Nanobody variants against an anti-sigma factor antagonist

The binder covers a mostly helical surface of an anti-sigma factor antagonist from Bacillota, where small and hydrophobic side chains lie beside several arginines. The structures and binding effects described here, however believable, are computed and not measured.

Target, possibly one domain of the protein: MGKMEETGIFEIREDCLLVHMPEEVDHHTTKSIRRLADHYLLDNRVQQIVFDFADTMFMDSSGIGLLSGRNARIACFGGRTIVINANPRIRKLLQIAGLQDQVCIMDEI

Starting nanobody: QVQLVESGGGSVQAGGSLRLSCAASGRTISTFLMAWFRQAPGKERENVAVIRAGSGSTYYAESVKGRFTISRDNAKNTVYLQMNSLKPEDTAVYYCAAVDEEEGDRPGGIVQKYWGQGTQVTVSS

This is the structural model for those sequences.
Amino acid sequence: MGKMEETGIFEIREDCLLVHMPEEVDHHTTKSIRRLADHYLLDNRVQQIVFDFADTMFMDSSGIGLLSGRNARIACFGGRTIVINANPRIRKLLQIAGLQDQVCIMDEI
Amino acid sequence: QVQLVESGGGSVQAGGSLRLSCAASGRTISTFLMAWFRQAPGKERENVAVIRAGSGSTYYAESVKGRFTISRDNAKNTVYLQMNSLKPEDTAVYYCAAVDEEEGDRPGGIVQKYWGQGTQVTVSS
């Protein structure tokens, strides 16, 4: 809540990294999200990463790669990945890709 | 296709040292984040140490800081865990894990995480 409002799309609370996903998640938008998420995950020993899709209207396969890659990385620290506020279309994309068996999908935290 | 094989486990008295090795085959691990985990009887598996591919930055569980050192030798395709000042509570099966830091962003792709079969470490008092 607090730090996200000051720093943009990322918020860190203790060992939790919250990523507010953009309206469109595609090749263009995933580049900066990947780089920043990797910085926080690997330099701060984050134990939970939360992807918040509240404002997301569109996601292509680049978004699937982003989520899968961050999940694999945080798992090496013993952490886990959480997806919140995914609309039915986003949830179906995650299901088709097989990610629902690897990440925790919730309505909200 | 990466295979990870741990070795170097065994029995040692408290205060002793052991060096674990994780030999990788199939692909070079130069771009891989490498980690050690352990699982003691009756406990959940826990992260022990991590080493990044690029920066080489290392991370340690609080219970092992100052006693354990993770390192890598890309020429030998191997990751090590040097364990000093061992305690009975370090008794566990130790596992090596890996993920390619550079491969994980293929569109639609599921990033593979690799595990070894583990090596037993027993520390007697």

Numbering runs sequentially along each chain, with no antibody scheme. The binder's CDR3 loop lies along the target from S61 to A75 and reaches R34 and L99, while CDR1, CDR2 and the framework gather around target C76 and F77. All mutations are in the binder. Each variant is built on and compared with the working design, the best so far, which at first is the starting nanobody.

1. A35M in CDR1, with D100E and I110W in CDR3, is expected to hurt badly. Originally A35 grazes target C76, D100 grazes target R73, and I110 rests on target L99. The model cannot place the variant reliably, so its contacts are unknown. All three side chains grow, and crowding is plausible, but no single mutation can be blamed. The starting design stays.

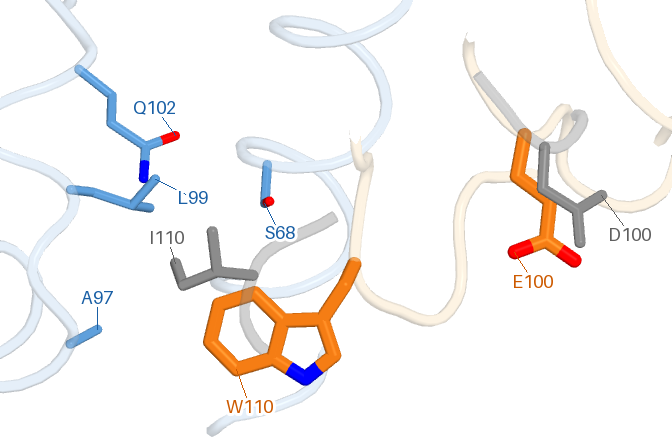
I110W and D100E, laid onto the earlier design's pose near target S68, A97, L99 and Q102, with old side chains gray, new ones orange and target residues blue. Only one of the repeated predictions is pictured each time, with dashes for its possible hydrogen bonds; the text goes by what most predictions agree on, which may be fewer bonds.

2. K113I in CDR3 is predicted to be helpful. The lysine lies against target A75 and C76 and hydrogen-bonds to the A75 backbone. Isoleucine gives up these contacts and settles on target A72. A compact nonpolar side chain probably suits this small hydrophobic patch better than a long charged one. The variant becomes the working design.

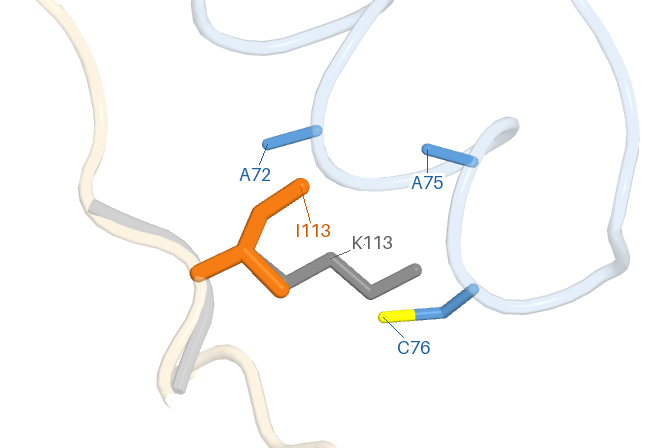
K113I with target A72, A75 and C76.

3. G104D in CDR3 leaves predicted affinity about the same. Glycine has no steady contact, whereas aspartate meets target G69 and forms salt bridges with target R70 and R73. The charges match, but the cost of stripping water from them or restricting a flexible loop may cancel the gain. The working design keeps G104.

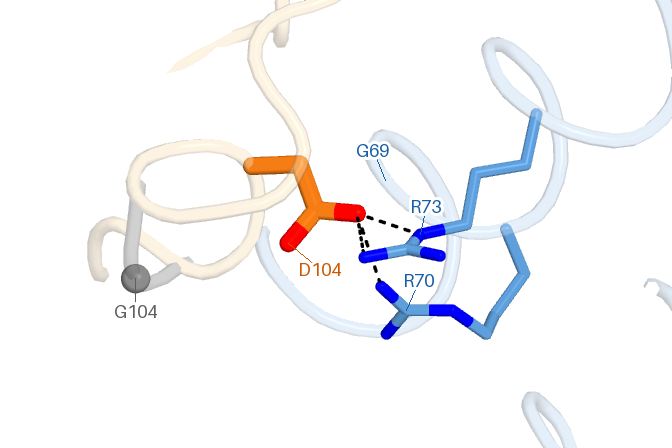
G104D with target G69, R70 and R73, the old binder laid onto the new pose.

4. With V50I in CDR2, predicted affinity falls sharply. Valine sits against target F77, and isoleucine touches both F77 and C76. However, binder A35 loses its contact with C76, and binder Y59 loses its contact with F77. The extra methyl group seems to disturb a close fit shared by several residues, and V50 stays.

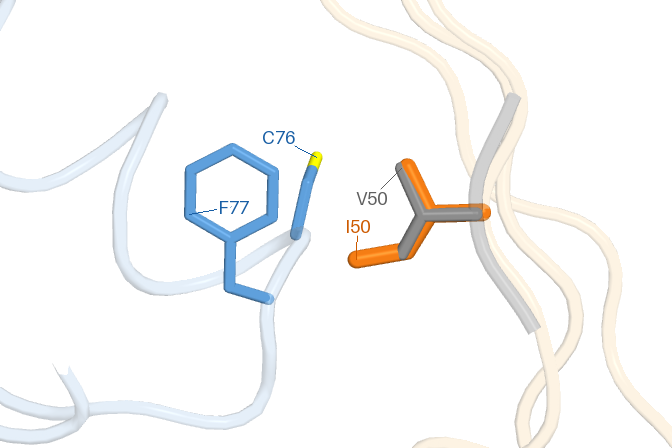
V50I with target C76 and F77.

5. E101Q in CDR3 makes the binder far less likely to bind, by the model. Glutamate only brushes target R73 in the working design. Glutamine hydrogen-bonds to R73 through its backbone, and binder R52 gains contact with target F77. These gains do not explain the result, though removing a negative charge near an arginine may matter. E101 is retained.

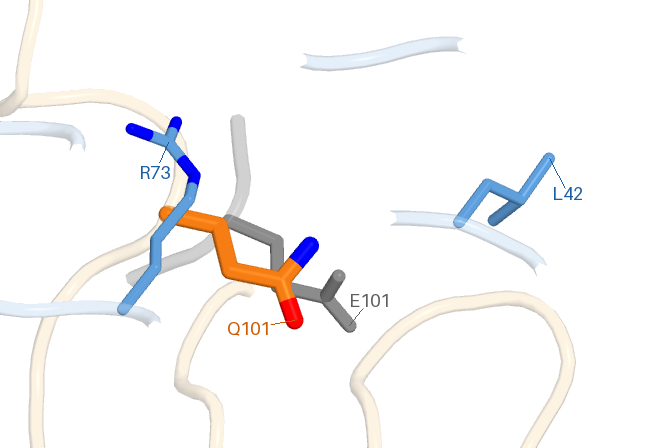
E101Q with target L42 and R73.

6. V111I in CDR3 is predicted to be very harmful. Both residues make a backbone hydrogen bond to target S68 and lie against target S68, G69 and A72. The contacts are unchanged and offer no explanation for the loss. The mutation is dropped.

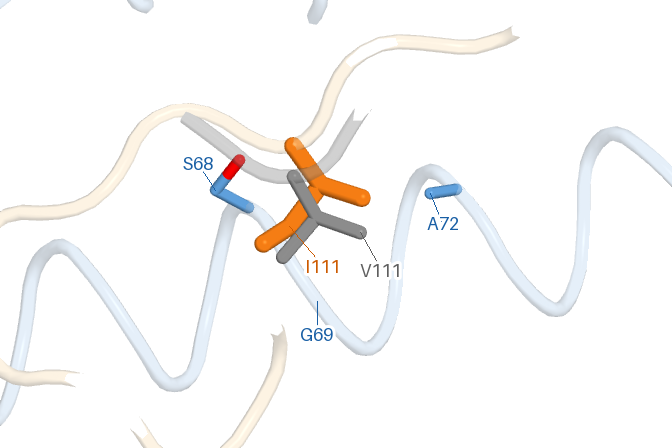
V111I with target S68, G69 and A72.

7. V111H, at the same CDR3 position, is predicted to be harmless, though no improvement. Histidine keeps valine's backbone bond to target S68 and its contacts with S68 and G69 but leaves A72, and binder D105 no longer lies as closely against target R34. Since histidine is tolerated, size alone cannot account for the isoleucine result. The working design keeps V111.

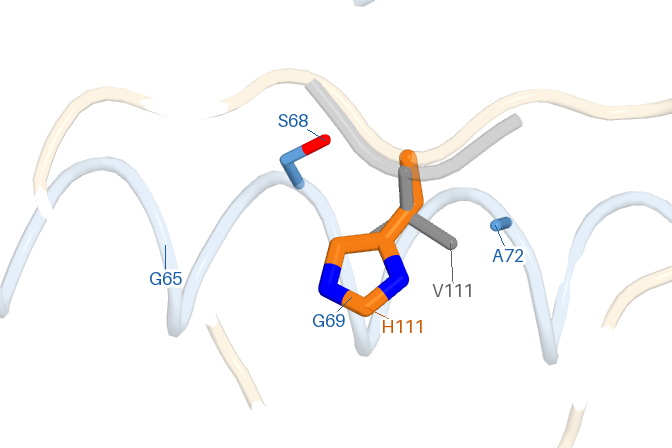
V111H with target G65, S68, G69 and A72.

8. The variant with P107V, G108A and I110V, all in CDR3, is predicted to bind more weakly. Before, P107 rests on target S61 and G108 makes a backbone-to-backbone hydrogen bond with it. Afterwards both interactions are gone: V107 just reaches target G65, and A108 skims target S61 and I64. V110 still meets target L99, and binder E101 gains contact with target R73. Proline and glycine may give the loop the shape it needs to reach S61, but the mutations are not separated. None is kept.

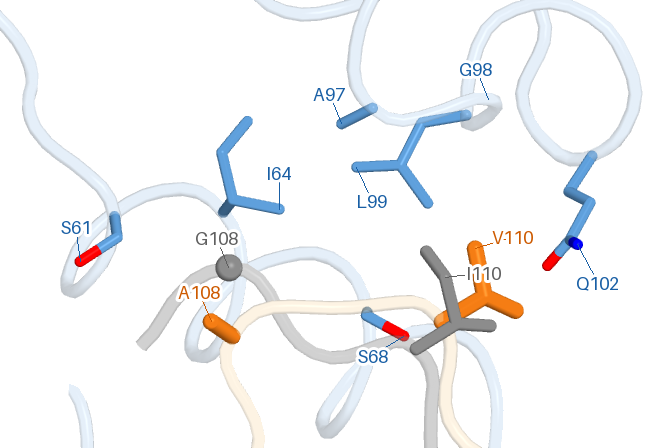
I110V and G108A with target S61, I64, S68 and L99.

9. G109F in CDR3 is expected to make little difference. Glycine and phenylalanine alike make only glancing contact with target I64, G65 and S68. The ring apparently finds no surface to bury itself against, and G109 stays.

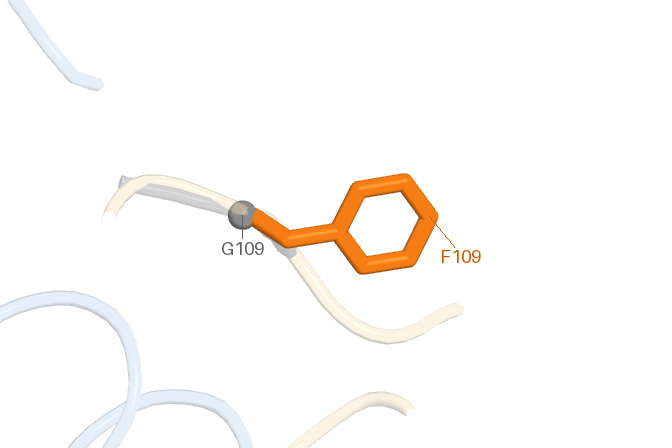
G109F, with no target residue close enough to be drawn.

10. V50L in CDR2 is expected to hurt a great deal. Leucine touches target F77 as valine does, but binder Y59 loses its contact with that ring, just as with V50I. This suggests that a larger residue here interferes with its neighbour even when it is hydrophobic. The variant is set aside.

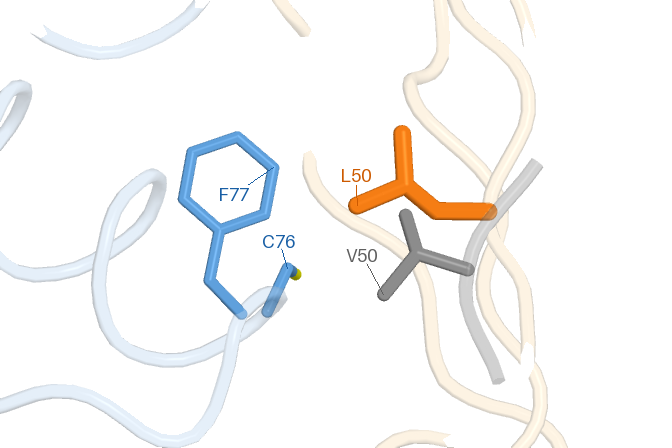
V50L with target C76 and F77.

11. With D105R, R106L and I110V in CDR3, the binder is much less likely to bind, by the model. In the working design, D105 forms salt bridges with target R34 and R70, R106 grazes target G65, and I110 meets target L99. The variant has no dependable placement. Putting a positive charge between two arginines is a likely cause, although the other mutations may contribute. The working design is unchanged.

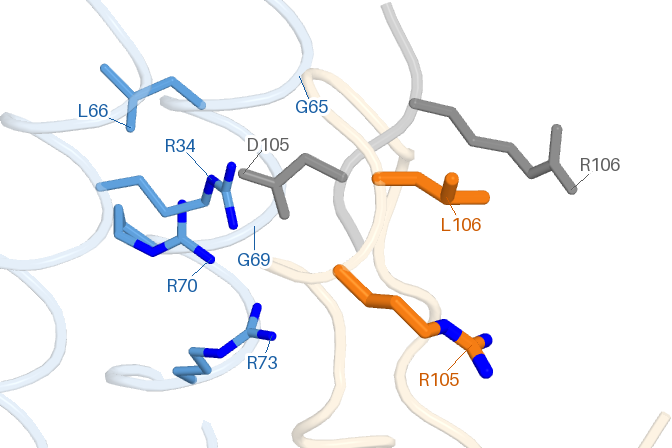
D105R and R106L, laid onto the earlier design's pose near target R34, G65, R70 and R73.

12. Y59Q in CDR2 brings a steep fall in predicted affinity. Tyrosine hydrogen-bonds to the backbone of target L42 and lies against target R45 and F77. Glutamine keeps only the F77 contact. It probably lacks the reach and broad flat face that let tyrosine do both jobs, so Y59 stays.

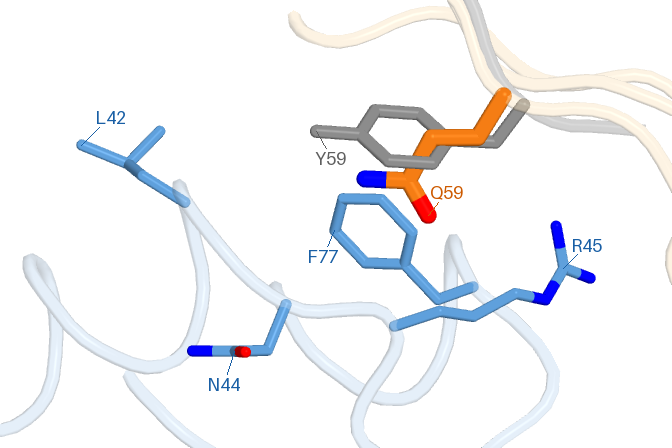
Y59Q with target L42, N44, R45 and F77.

13. L33F in CDR1 is predicted to be harmful. Leucine covers target C76 and F77. Phenylalanine keeps C76 but trades F77 for target R73, while binder Y59 picks up target N44. A rigid ring may fit this spot less well than an aliphatic chain. The mutation is not kept.

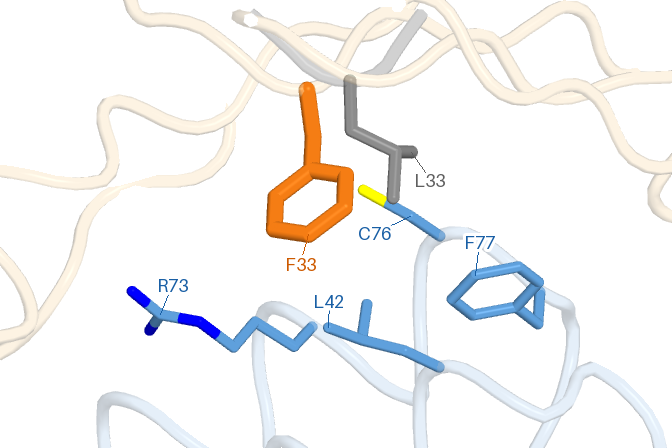
L33F with target L42, R73, C76 and F77.

14. V50H in CDR2, with D105E and R106Q in CDR3, is predicted to bind far more weakly. H50 keeps valine's contact with target F77 and adds a hydrogen bond to target N44. E105 preserves the salt bridges to target R34 and R70 and adds target G65, which residue 106 still only brushes. Binder R52 gains F77 and a bond to the target L41 backbone. However, binder A35 leaves target C76, binder N47 loses its bond to the C76 backbone, and binder Y59 leaves F77. The pattern resembles the other enlargements of V50, which makes V50H a suspect without isolating it. All three are discarded.

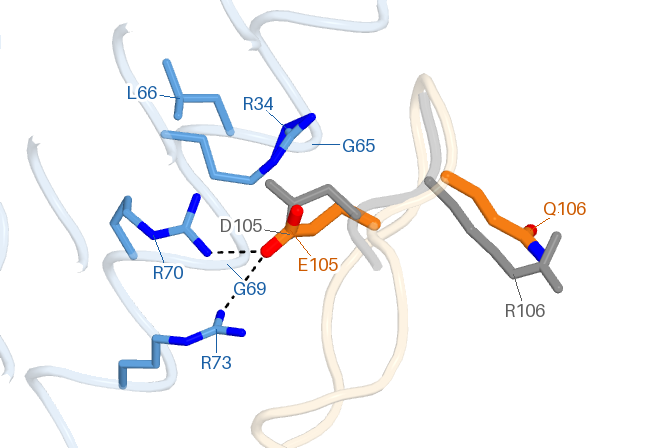
D105E and R106Q with target R34, G65, R70 and R73.

15. With D105Y in CDR3, predicted affinity falls a long way. Aspartate pairs with target R34 and R70, while the tyrosine variant cannot be positioned with any certainty. This single mutation suggests that the site needs a negative charge, has little room for a ring, or both. D105 stays.

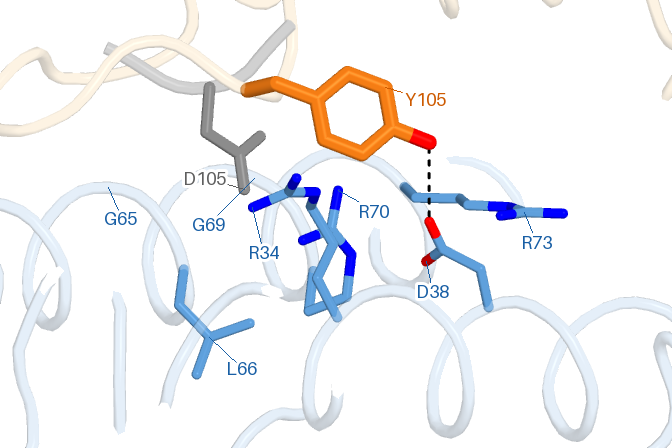
D105Y with target R34, D38, R70 and R73.

16. L33Y in CDR1 is expected to hurt. Tyrosine keeps leucine's contacts with target C76 and F77 and adds target L42. Binder D105 gains a salt bridge to target R73 but loses its close fit against target R34. Since F77 is still covered, losing it cannot explain both aromatic results, and ring bulk or rigidity is a likelier common cause. The variant is not adopted.

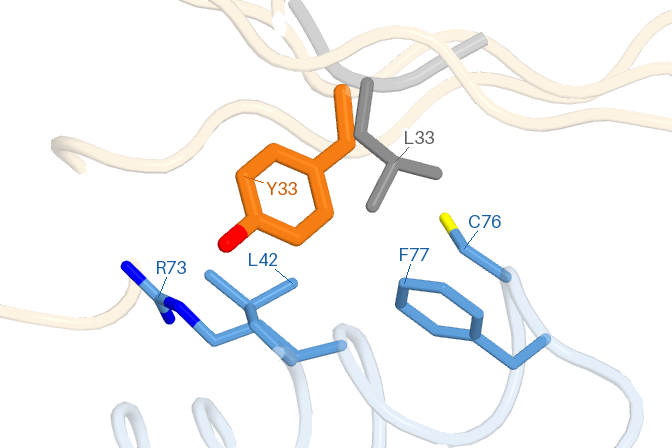
L33Y with target L42, R73, C76 and F77.

17. With L33M in CDR1, predicted affinity rises. Methionine touches target C76 and F77 just as leucine does, so the contacts alone do not explain the gain. Its unbranched, flexible chain may adapt to the surface better than leucine or either ring. This becomes the working design.

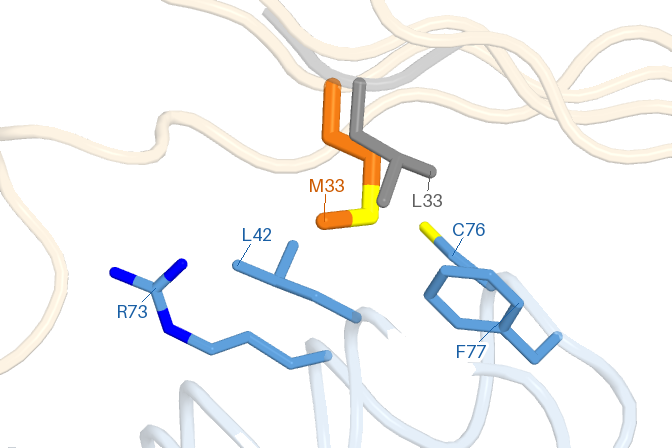
L33M with target L42, R73, C76 and F77.

18. Q112E in CDR3 has no clear effect on predicted affinity. Neither residue holds a lasting contact with the target, so the added negative charge seems to have no partner. The working design keeps Q112.

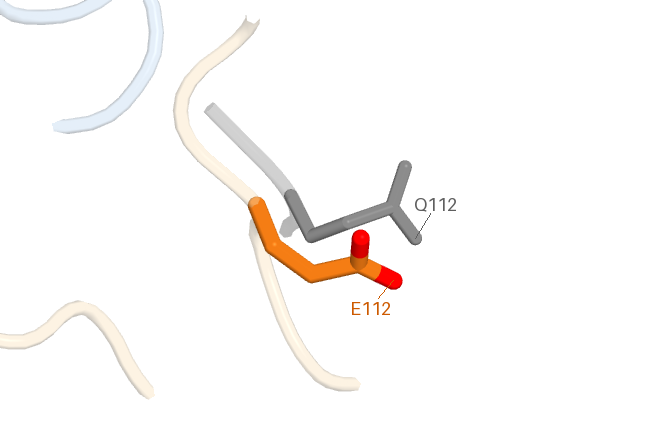
Q112E, with no target residue near enough to be drawn.

19. R52V and S57K in CDR2, with G104D in CDR3, are together expected to help. R52 lies against target L42, which valine only grazes. S57 has no steady contact, and lysine just reaches target D43. D104, where glycine had no partner, meets target G69 and forms salt bridges with target R70 and R73, though it sits near the like charge of target D38. Binder E101 loses a backbone bond to R73, present in the working design. G104D alone was neutral on an earlier background, so the gain may come from the CDR2 mutations or from the combination. All three are carried forward.

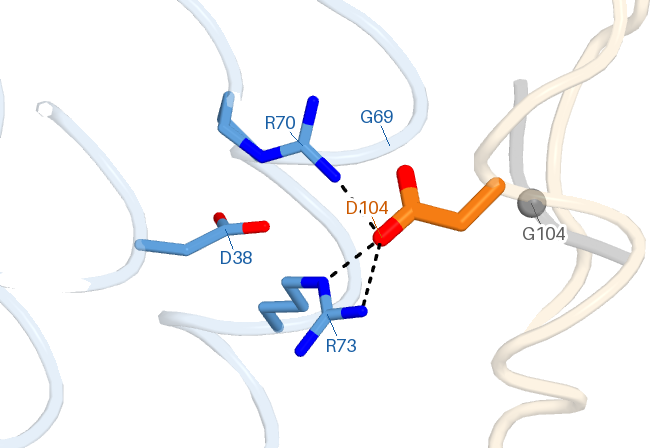
G104D with target D38, G69, R70 and R73.

The best design overall is variant 19, carrying L33M, R52V, S57K, G104D and K113I. It is predicted to bind far more tightly than the starting nanobody, and its interface is modelled with confidence.

Final sequence: QVQLVESGGGSVQAGGSLRLSCAASGRTISTFMMAWFRQAPGKERENVAVIVAGSGKTYYAESVKGRFTISRDNAKNTVYLQMNSLKPEDTAVYYCAAVDEEEDDRPGGIVQIYWGQGTQVTVSS

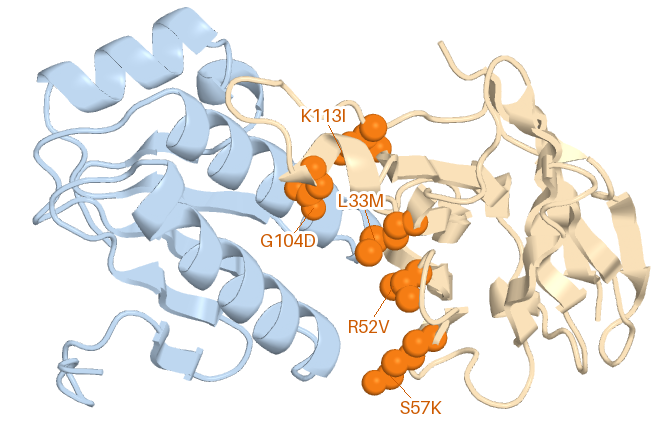
The final complex, with the target pale blue, the binder pale orange and side chains that differ from the start as orange spheres.

The predictions favor a close, largely nonpolar fit around target C76 and F77. On the binder, that means flexible methionine at 33, valine at 50, and tyrosine at 59, which also bonds to the target L42 backbone. A35, F37, V99 and the N47 bond to the C76 backbone complete this cluster. Beside it, target A72 is better served by isoleucine than by lysine at binder position 113.

Toward target R34, R70 and R73, the predictions favor acidic residues on CDR3. Binder D105 and E101 are both costly to replace in the single mutations tried, while D104 is part of a gain only in combination. Along the target helix, the favored loop keeps P107 and G108 at S61, I110 at L99, and a backbone bond to S68 from position 111, where valine or histidine serves.

The changes to avoid are rings at binder position 33, larger residues at 50, isoleucine at 111, glutamine at 59 or 101, and loss of the acid at 105. The mutations tried at 109 and 112, which have little or no contact with the target, bring no predicted benefit. Extra contacts are a poor guide here, since several variants gain them and are still predicted to bind more weakly.